# An antibody Fv against a Spirochaetaceae 2Fe-2S ferredoxin-type domain

The binder covered a mixed surface on the target, a 2Fe-2S ferredoxin-type domain-containing protein from Spirochaetaceae. The site comprised helices bearing both glutamates and hydrophobic side chains, neighbouring loops, and strands near the N-terminus.

Target sequence: MLIEFVLNDEPTSVEVPAYKRLADVLREGFNLTGLRSACGKGYCGLCTVVLNEELVYSCMIPVFQIRGKSVQTIEGYAETEGFNDVFEGFKEAGVHLCDYCAPTRTLTTGILLDRYVRPDARQIEEILSSVKCNCTPYETLKKGILLTSQIRQKRLKS

Starting Fv: VH: EVHLLESGGNLVQPGGSLRLSCAASGFVSPYSAMSWVRQAPGKGLEWVSGVNRFNGSTDYADAVKGRFTITRDNSKNTLYLQMNSLRAEDTAIYYCAKLKYRGRSLNMDSWGQGTLVTVSS VL: DIQMTQSPSSLSASVGDRVTITCQASQDINKFLAWYQQKPGKAPELRIYDASNLLTGVPSRFSGSGSGTDFTFTISSLQPEDIATYYCQQNKNPPLTFGPGTKVDIK

Predicted starting complex, target first:
């Protein structure tokens, strides 16, 4: 099955079985290894990508569902100023992420703040709980998100 | 627009050491993949070494493995190549390149103008 | 390691001629292939990615094709500003090996 879509702002196509998981297509067909394939059942969240502006677990998306849609991974997001905001906010907060969760935590924080530049406590908790990783305490991650928000507000204001 | 400027190329004797620098300006993500590519006089391009996205893991061509070390200082937006145990065949112009994701893979989207390393007794 | 070869090593052609350069990989690289142009005295520049996709601003006379192990780069109507050496590169796996290059001149 030929599937046409936009990947990290570039029109592309792939020929694979319609039922193949999006996570596997992205990792195996496109070498996009910033997304992880751990649990395979929508639990750990390490496979998270952006599908038409929404965070989704790519391991739960059959590839035929992306036809004509836009997919963004951490690799594409890393080329944006929004990514730099997250990097600096996490650095300032003392956030130390393991190699396994760092792409996902960075992407989800960035997308949260694209949607809500001043997120409330519930919105922050939802994003933090969407990824199962114990490498960094929640209070440190929360501080990182809040500092990123301040940095982004200052950058957008000037 | 990304600008890359290599420096540190010099004349050195075989067995010597040299450190190349690549200063990046413009928009360069601290997680960008970067590479060193060399070109011996009158010869083709040879990939030397690279730093990978996110985890900063490094890869080397067999010809330089164990002798060259690539490092990145994100606070200074500078990529380094430490070259030890230099040989005559290491004589080349050394280019710094920033990789950008396009389509399926990372492509060397921005290049510096190169710095000349001459290894000669 | 994935070895890359190119043919021919050099060529001369007249303005307006069709020029074809071939590139072969030692193993299947799908479409993980780029073409670079290096004009004399200059750094290389990306022209084609994913075997066939032209970078924005690259003239339409340039094209690429192929998949797997065999790839072709074509200039449909050679122009004086196309004097350069052309390199293919596989970017599937490190080391990110280049082909040996094809020098293109005007006769």

Nothing was measured: the structures were predicted, and each effect on binding was a computational judgment of the modelled interface. HC and LC mark the binder's heavy and light chains, each numbered sequentially rather than by an antibody scheme. Each mutant was made from, and compared with, the best design so far, called the working design.

## HC Pro30 to Asn

For this binder, HC Pro30 to Asn was predicted to be about binding-neutral. The CDR-H1 proline had rested against target Phe87, whereas the polar asparagine only grazed target Asn84, Phe87 and Glu88. That packing seemed to contribute little, and proline stayed.

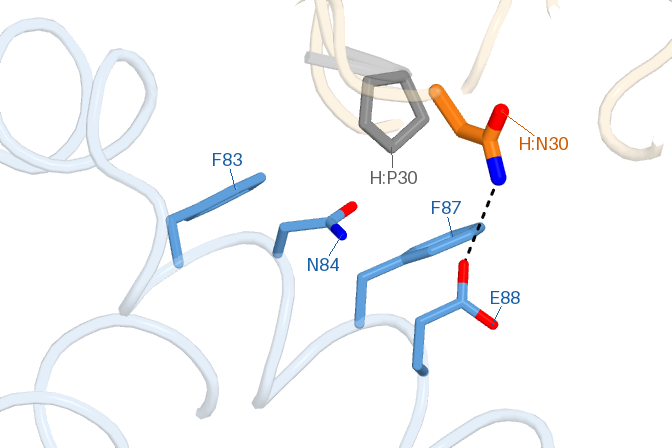
HC Pro30 to Asn beside target Phe83, Asn84, Phe87 and Glu88, with the old side chain gray, the new one orange and target residues blue. These views use one predicted model apiece and draw its polar contacts as dashes; the text follows the consensus of the predictions, so the two can differ.

## HC Phe54 to Tyr

The HC Phe54 to Tyr mutant was scored against the working design, and its predicted binding was worse. In CDR-H2, phenylalanine had packed against target Ile74, Glu75 and Ala78; the mutant could not be placed reliably. The added hydroxyl may have been too bulky or polar for this largely hydrophobic spot.

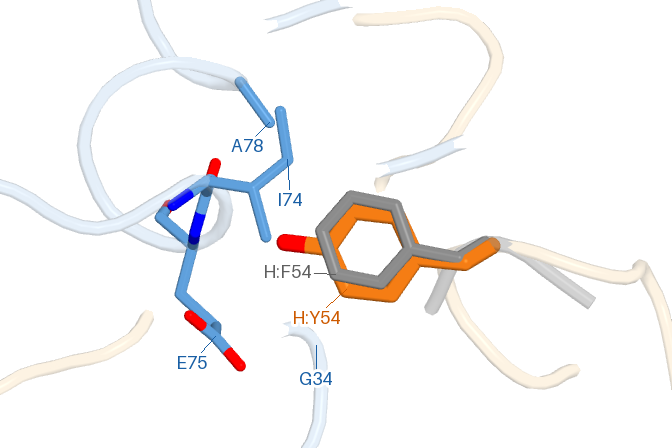
HC Phe54 to Tyr with target Gly34, Ile74, Glu75 and Ala78.

## HC Asn55 to Val

For modelled binding to the target, HC Asn55 to Val was beneficial. Asparagine had lain against target Asp99, while valine merely brushed target Thr33. The gains came from its CDR-H2 neighbours: HC Arg53 traded packing on target Glu75 for a salt bridge with Asp99, and HC Phe54 formed a backbone hydrogen bond to target Arg36. HC Phe27 lost contact with target Glu81. The branched valine may have settled the loop differently, and it entered the working design.

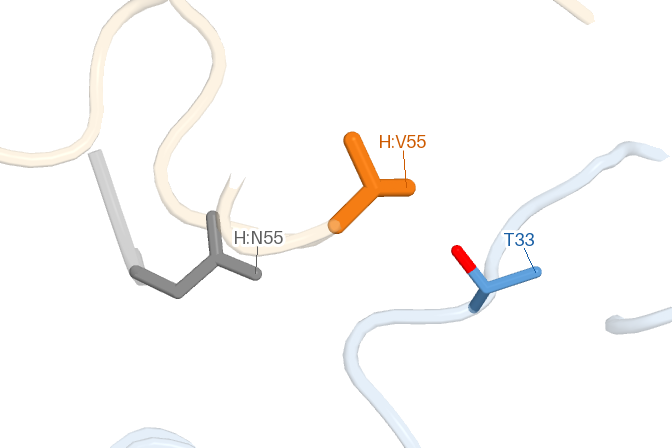
HC Asn55 to Val near target Thr33, with the old binder laid onto the new pose.

## LC Tyr49 to Phe

In the LC Tyr49 to Phe mutant, predicted recognition of the target was poorer than in the working design. This framework tyrosine had packed against target Glu10 and hydrogen-bonded to it. Phenylalanine hardly reached Glu10, suggesting that the hydroxyl mattered. The salt bridge from HC Arg53 to target Asp99 also disappeared.

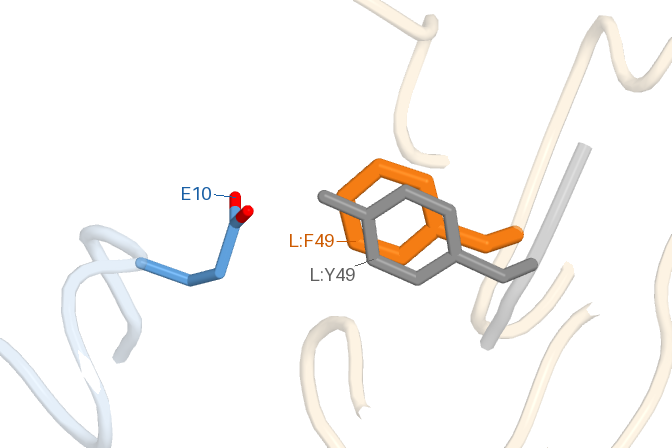
LC Tyr49 to Phe beside target Glu10.

## LC Tyr49 to Glu

The model said LC Tyr49 to Glu weakened the interface. Glutamate kept no lasting target contact, giving up both the packing and the hydrogen bond with target Glu10, whose like charge probably repelled it. Tyrosine was retained.

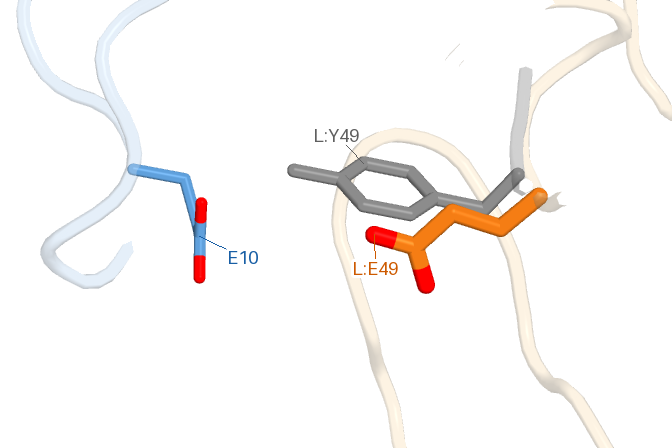
LC Tyr49 to Glu beside target Glu10.

## HC Ser29 to Ala and HC Ser105 to Thr

Together, HC Ser29 to Ala and HC Ser105 to Thr rendered the binder far less potent in predicted binding. In CDR-H1, the serine had hydrogen-bonded to the backbone of target Ala78 and packed against Ala78 and Phe83. HC Ser105, in CDR-H3, had no stable contact. Alanine removed a hydroxyl and threonine added a branch, but no dependable pose emerged and the blame could not be divided.

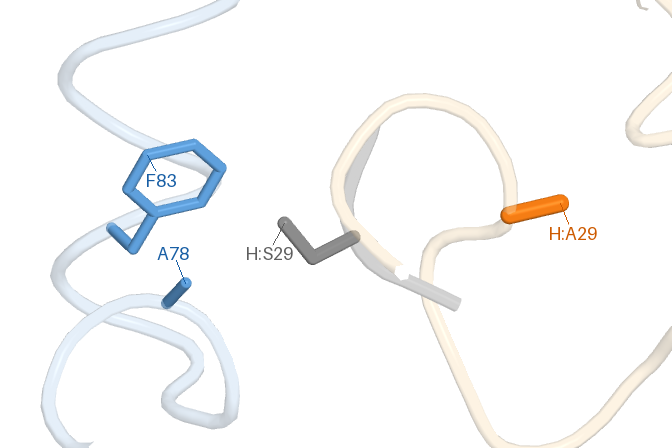
HC Ser29 to Ala near target Ala78 and Phe83, with the mutant laid onto the earlier design's pose.

## HC Ser29 to Lys

For this binder, HC Ser29 to Lys was predicted to hinder binding severely. The model found no convincing arrangement of the complex. Despite the acidic target residues nearby, a long, charged chain probably could not fit where serine had nestled against target Ala78 and Phe83.

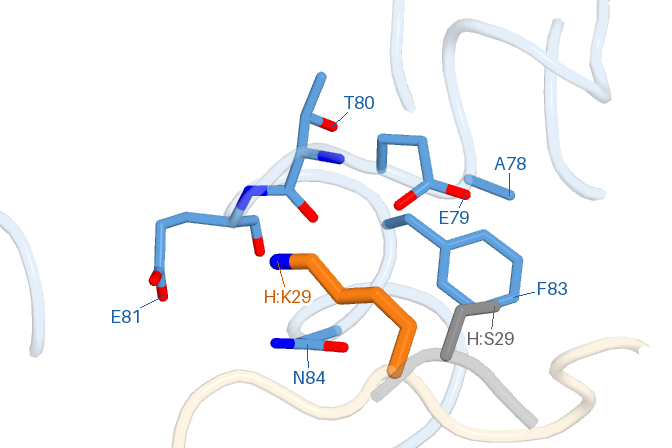
HC Ser29 to Lys with target Ala78, Glu79, Thr80, Glu81, Phe83 and Asn84.

## LC Lys92 to Tyr

Scored against the working design, LC Lys92 to Tyr was judged far worse in computed binding. This CDR-L3 lysine had hydrogen-bonded to target Asn31 through its backbone, and the mutant's pose was uncertain. Tyrosine offers the same backbone atoms, so the side chain may have influenced how the loop was presented.

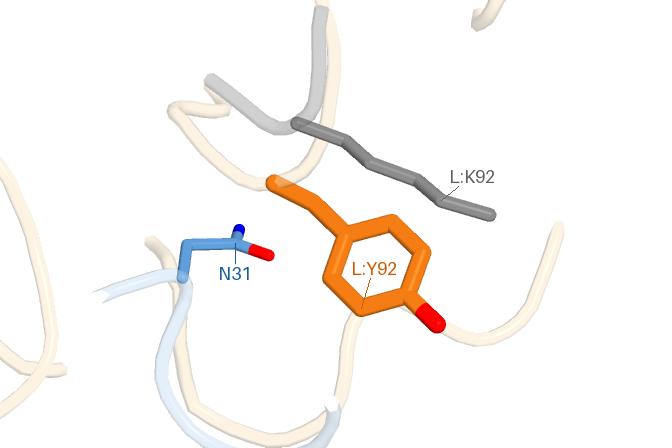
LC Lys92 to Tyr beside target Asn31.

## HC Tyr31 to Ile

For predicted binding, HC Tyr31 to Ile was harmful. Isoleucine kept this CDR-H1 position's packing on target Phe83 and added Ala78, while HC Val55 gained target Asp99. However, HC Ser29 lost target Phe83, HC Phe54 lost target Gly34, and the HC Arg53 salt bridge to Asp99 broke. The aromatic ring may have helped seat both loops.

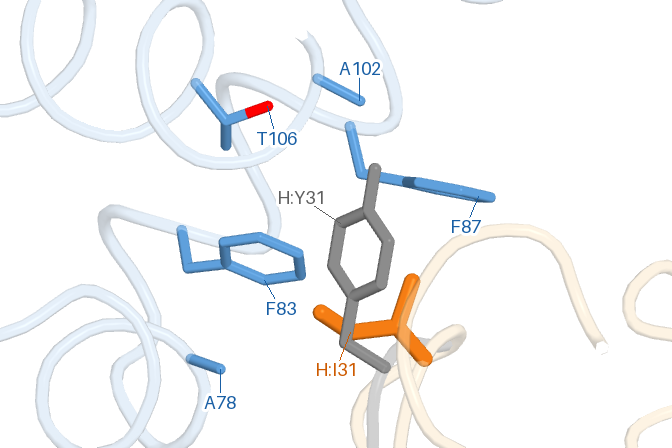
HC Tyr31 to Ile with target Ala78, Phe83, Phe87, Ala102 and Thr106.

## HC Phe54 to Leu and LC Leu96 to Tyr

With HC Phe54 to Leu and LC Leu96 to Tyr, modelled recognition improved over the working design. HC Leu54 kept the backbone hydrogen bond to target Arg36 and the packing on Ile74 and Glu75, exchanging Gly34 for Pro103. HC Val55 now packed against target Thr33. LC position 96, in CDR-L3, had no persistent target contact either way. Leucine may have fitted the hydrophobic patch well, but neither change was tested alone. Both were carried forward.

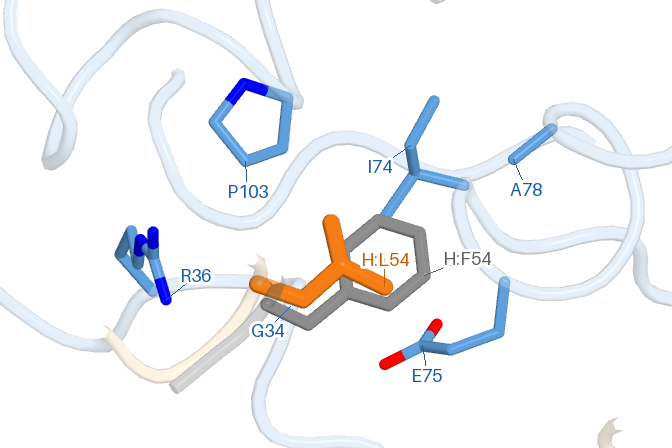
HC Phe54 to Leu with target Gly34, Arg36, Ile74, Glu75, Ala78 and Pro103.

## HC Ser29 to Val and HC Arg53 to Tyr

The model said HC Ser29 to Val with HC Arg53 to Tyr left the interface about as strong. Valine gave up all of serine's contacts. Tyrosine packed against target Glu75 and Ala78, replacing an arginine that by then had no regular partner.

The pose shifted: HC Val28 and Tyr31 reached target Phe87, and HC Lys100 reached target Glu79. HC Phe27 lost target Glu79 and Asn84, and HC Pro30 lost target Phe83. The new packing may have offset the losses, so serine was not indispensable in every context. Neither change was kept.

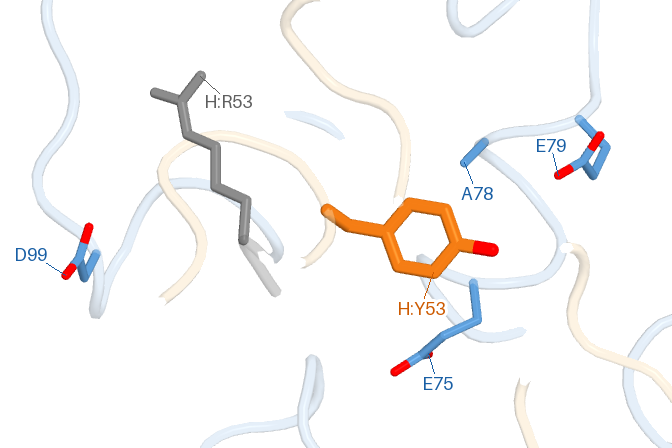
HC Arg53 to Tyr with target Glu75, Ala78, Glu79 and Asp99.

## HC Leu54 to Ser

HC Leu54 to Ser rendered the binder much less potent at binding in the prediction. Serine only skimmed target Gly34, Ile74 and Pro103, and the backbone hydrogen bond to Arg36 was gone, although HC Phe27 gained target Thr80. A small polar side chain apparently could not cover the patch that leucine had filled.

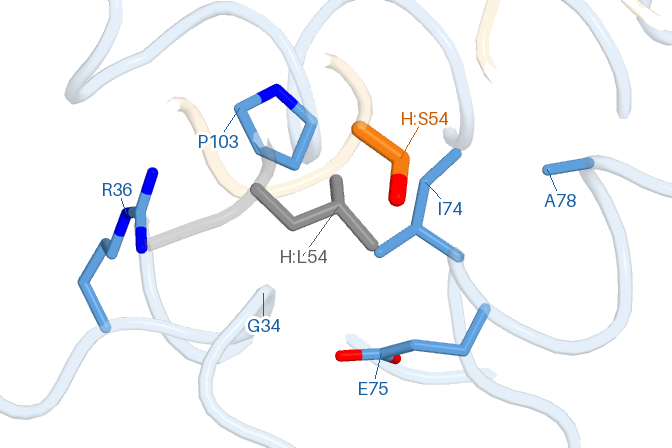
HC Leu54 to Ser with target Gly34, Arg36, Ile74, Glu75, Ala78 and Pro103.

## HC Pro30 to Leu and HC Arg53 to Lys

For this binder, HC Pro30 to Leu with HC Arg53 to Lys was roughly neutral for predicted binding. Leucine retained proline's packing on target Phe87 but not Phe83, and lysine, like arginine, stayed unengaged. HC Ser29 lost its packing on target Ala78, and HC Ser32 its hydrogen bond to target Glu79. These losses seemed tolerable, but the working design stood.

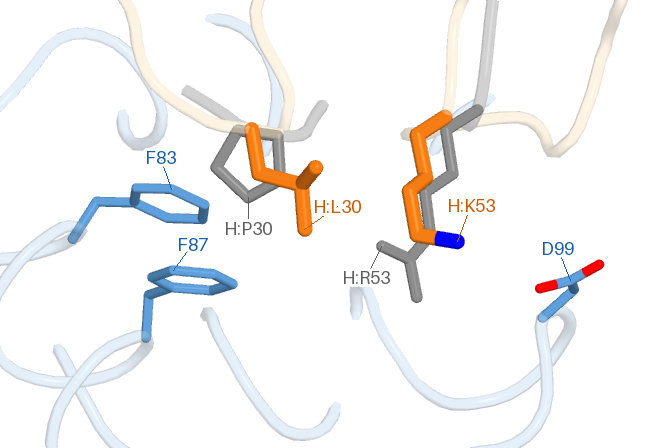
HC Pro30 to Leu and HC Arg53 to Lys with target Phe83, Phe87 and Asp99.

## LC Lys92 to Ser

The LC Lys92 to Ser mutant was scored against the working design, and its computed binding was worse. The backbone hydrogen bond to target Asn31 faded to a glancing contact. HC Ser29 also lost its hydrogen bond to target Ala78, while HC Lys100 gained packing on target Glu79. Since both a larger and a smaller replacement fared poorly, lysine may have helped position the CDR-L3 backbone.

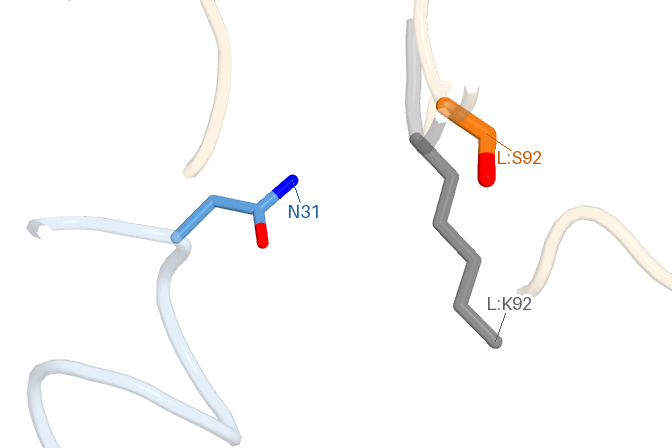
LC Lys92 to Ser beside target Asn31.

## HC Leu54 to Glu

For modelled binding, HC Leu54 to Glu was very harmful. Glutamate formed a salt bridge with target Arg36 but abandoned the packing on Ile74, Glu75 and Pro103. HC Ser29 lost packing on target Ala78, HC Ser32 lost its bond to target Glu79, and HC Val55 left target Thr33; only HC Phe27 gained, touching target Glu81. A charge pair seemed a poor substitute for hydrophobic packing, especially beside acidic target Glu75.

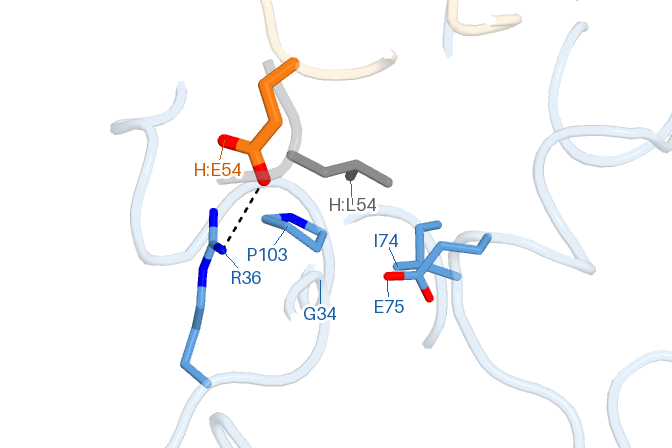
HC Leu54 to Glu with target Gly34, Arg36, Ile74, Glu75 and Pro103.

## HC Ser29 to Thr and HC Arg102 to Ile

In the mutant combining HC Ser29 to Thr and HC Arg102 to Ile, predicted recognition was far poorer than in the working design. No trustworthy pose was obtained. Threonine kept a hydroxyl but added bulk near target Ala78 and Phe83. Isoleucine removed a CDR-H3 positive charge that had lightly touched target Glu10. Either or both could have been responsible.

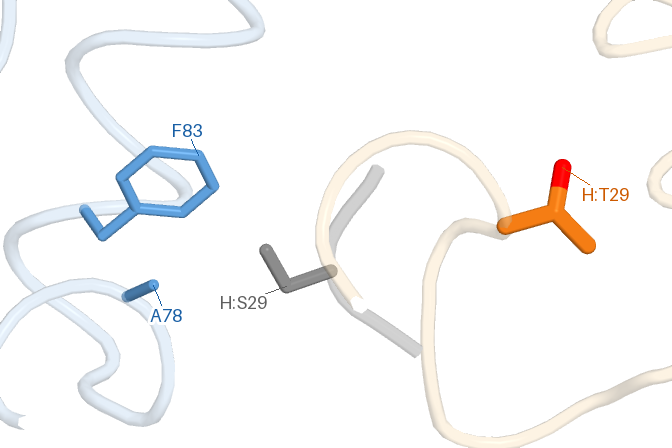
HC Ser29 to Thr near target Ala78 and Phe83, with the mutant laid onto the earlier design's pose.

## HC Ser105 to Gly

The model said HC Ser105 to Gly greatly strengthened the interface. Both residues made only marginal contact with target Phe30. Elsewhere, HC Phe27 gained target Thr80 and HC Leu54 gained target Gly34, while hydrogen bonds from HC Tyr101 to the target Phe30 backbone and from the HC Gly103 backbone to target Glu10 were lost. These contacts did not explain so large a gain, though glycine may have allowed CDR-H3 a more comfortable conformation. The change was kept.

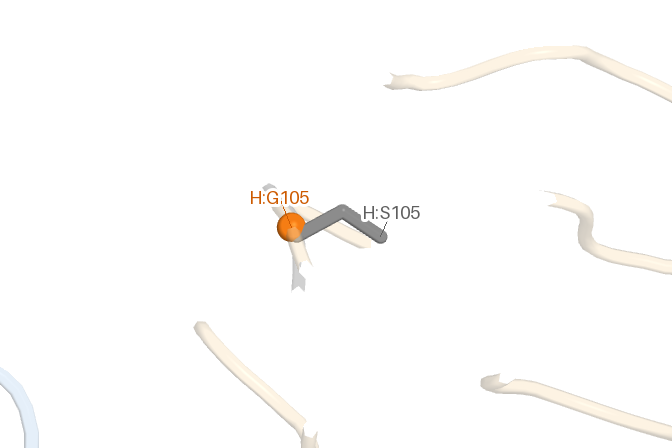
Close-up of HC Ser105 to Gly, with no target residue near enough to be drawn.

## The best design and what the target wants

The best design carried HC Phe54 to Leu, HC Asn55 to Val, HC Ser105 to Gly and LC Leu96 to Tyr. Its interface was confidently modelled, and its predicted binding was far better than that of the starting Fv.

Final Fv: VH: EVHLLESGGNLVQPGGSLRLSCAASGFVSPYSAMSWVRQAPGKGLEWVSGVNRLVGSTDYADAVKGRFTITRDNSKNTLYLQMNSLRAEDTAIYYCAKLKYRGRGLNMDSWGQGTLVTVSS VL: DIQMTQSPSSLSASVGDRVTITCQASQDINKFLAWYQQKPGKAPELRIYDASNLLTGVPSRFSGSGSGTDFTFTISSLQPEDIATYYCQQNKNPPYTFGPGTKVDIK

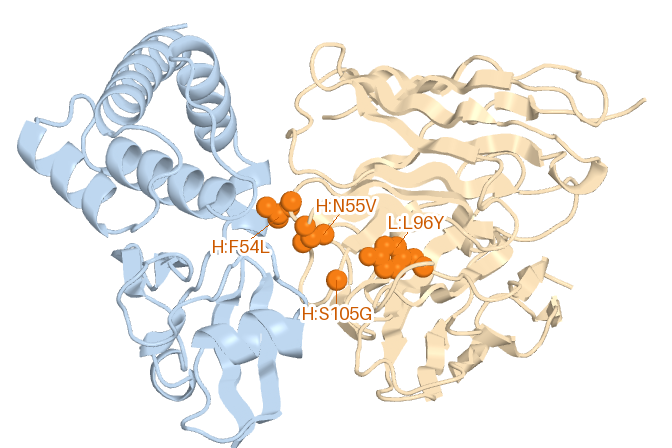
The whole final complex, with the target pale blue, the binder pale orange and side chains that differ from the start as orange spheres.

The predictions favored a hydrophobic side chain at HC 54 against target Ile74, Glu75 and Pro103, with valine at HC 55 beside target Thr33. Along the target helices, they favored small HC Ser29 bonding to the Ala78 backbone and aromatic HC Tyr31 against Phe83. LC 49 did best as tyrosine, hydrogen-bonding to target Glu10, and LC 92 as lysine, with its backbone at target Asn31. Glycine was preferred at HC 105, while HC 30 and 53 tolerated the replacements tried, mostly in paired changes.

The final model also showed salt bridges from HC Lys98 to target Glu79 and from HC Arg102 to target Glu10, and packing by HC Phe27, Tyr101 and Arg104 and LC Phe32. None of these was tested singly.

The predictions argued against serine, glutamate or tyrosine at HC 54, lysine at HC 29, isoleucine at HC 31, phenylalanine or glutamate at LC 49, and tyrosine or serine at LC 92. Replacing HC Ser29 looked risky in general, having been tolerated only alongside HC Tyr53 in a shifted pose.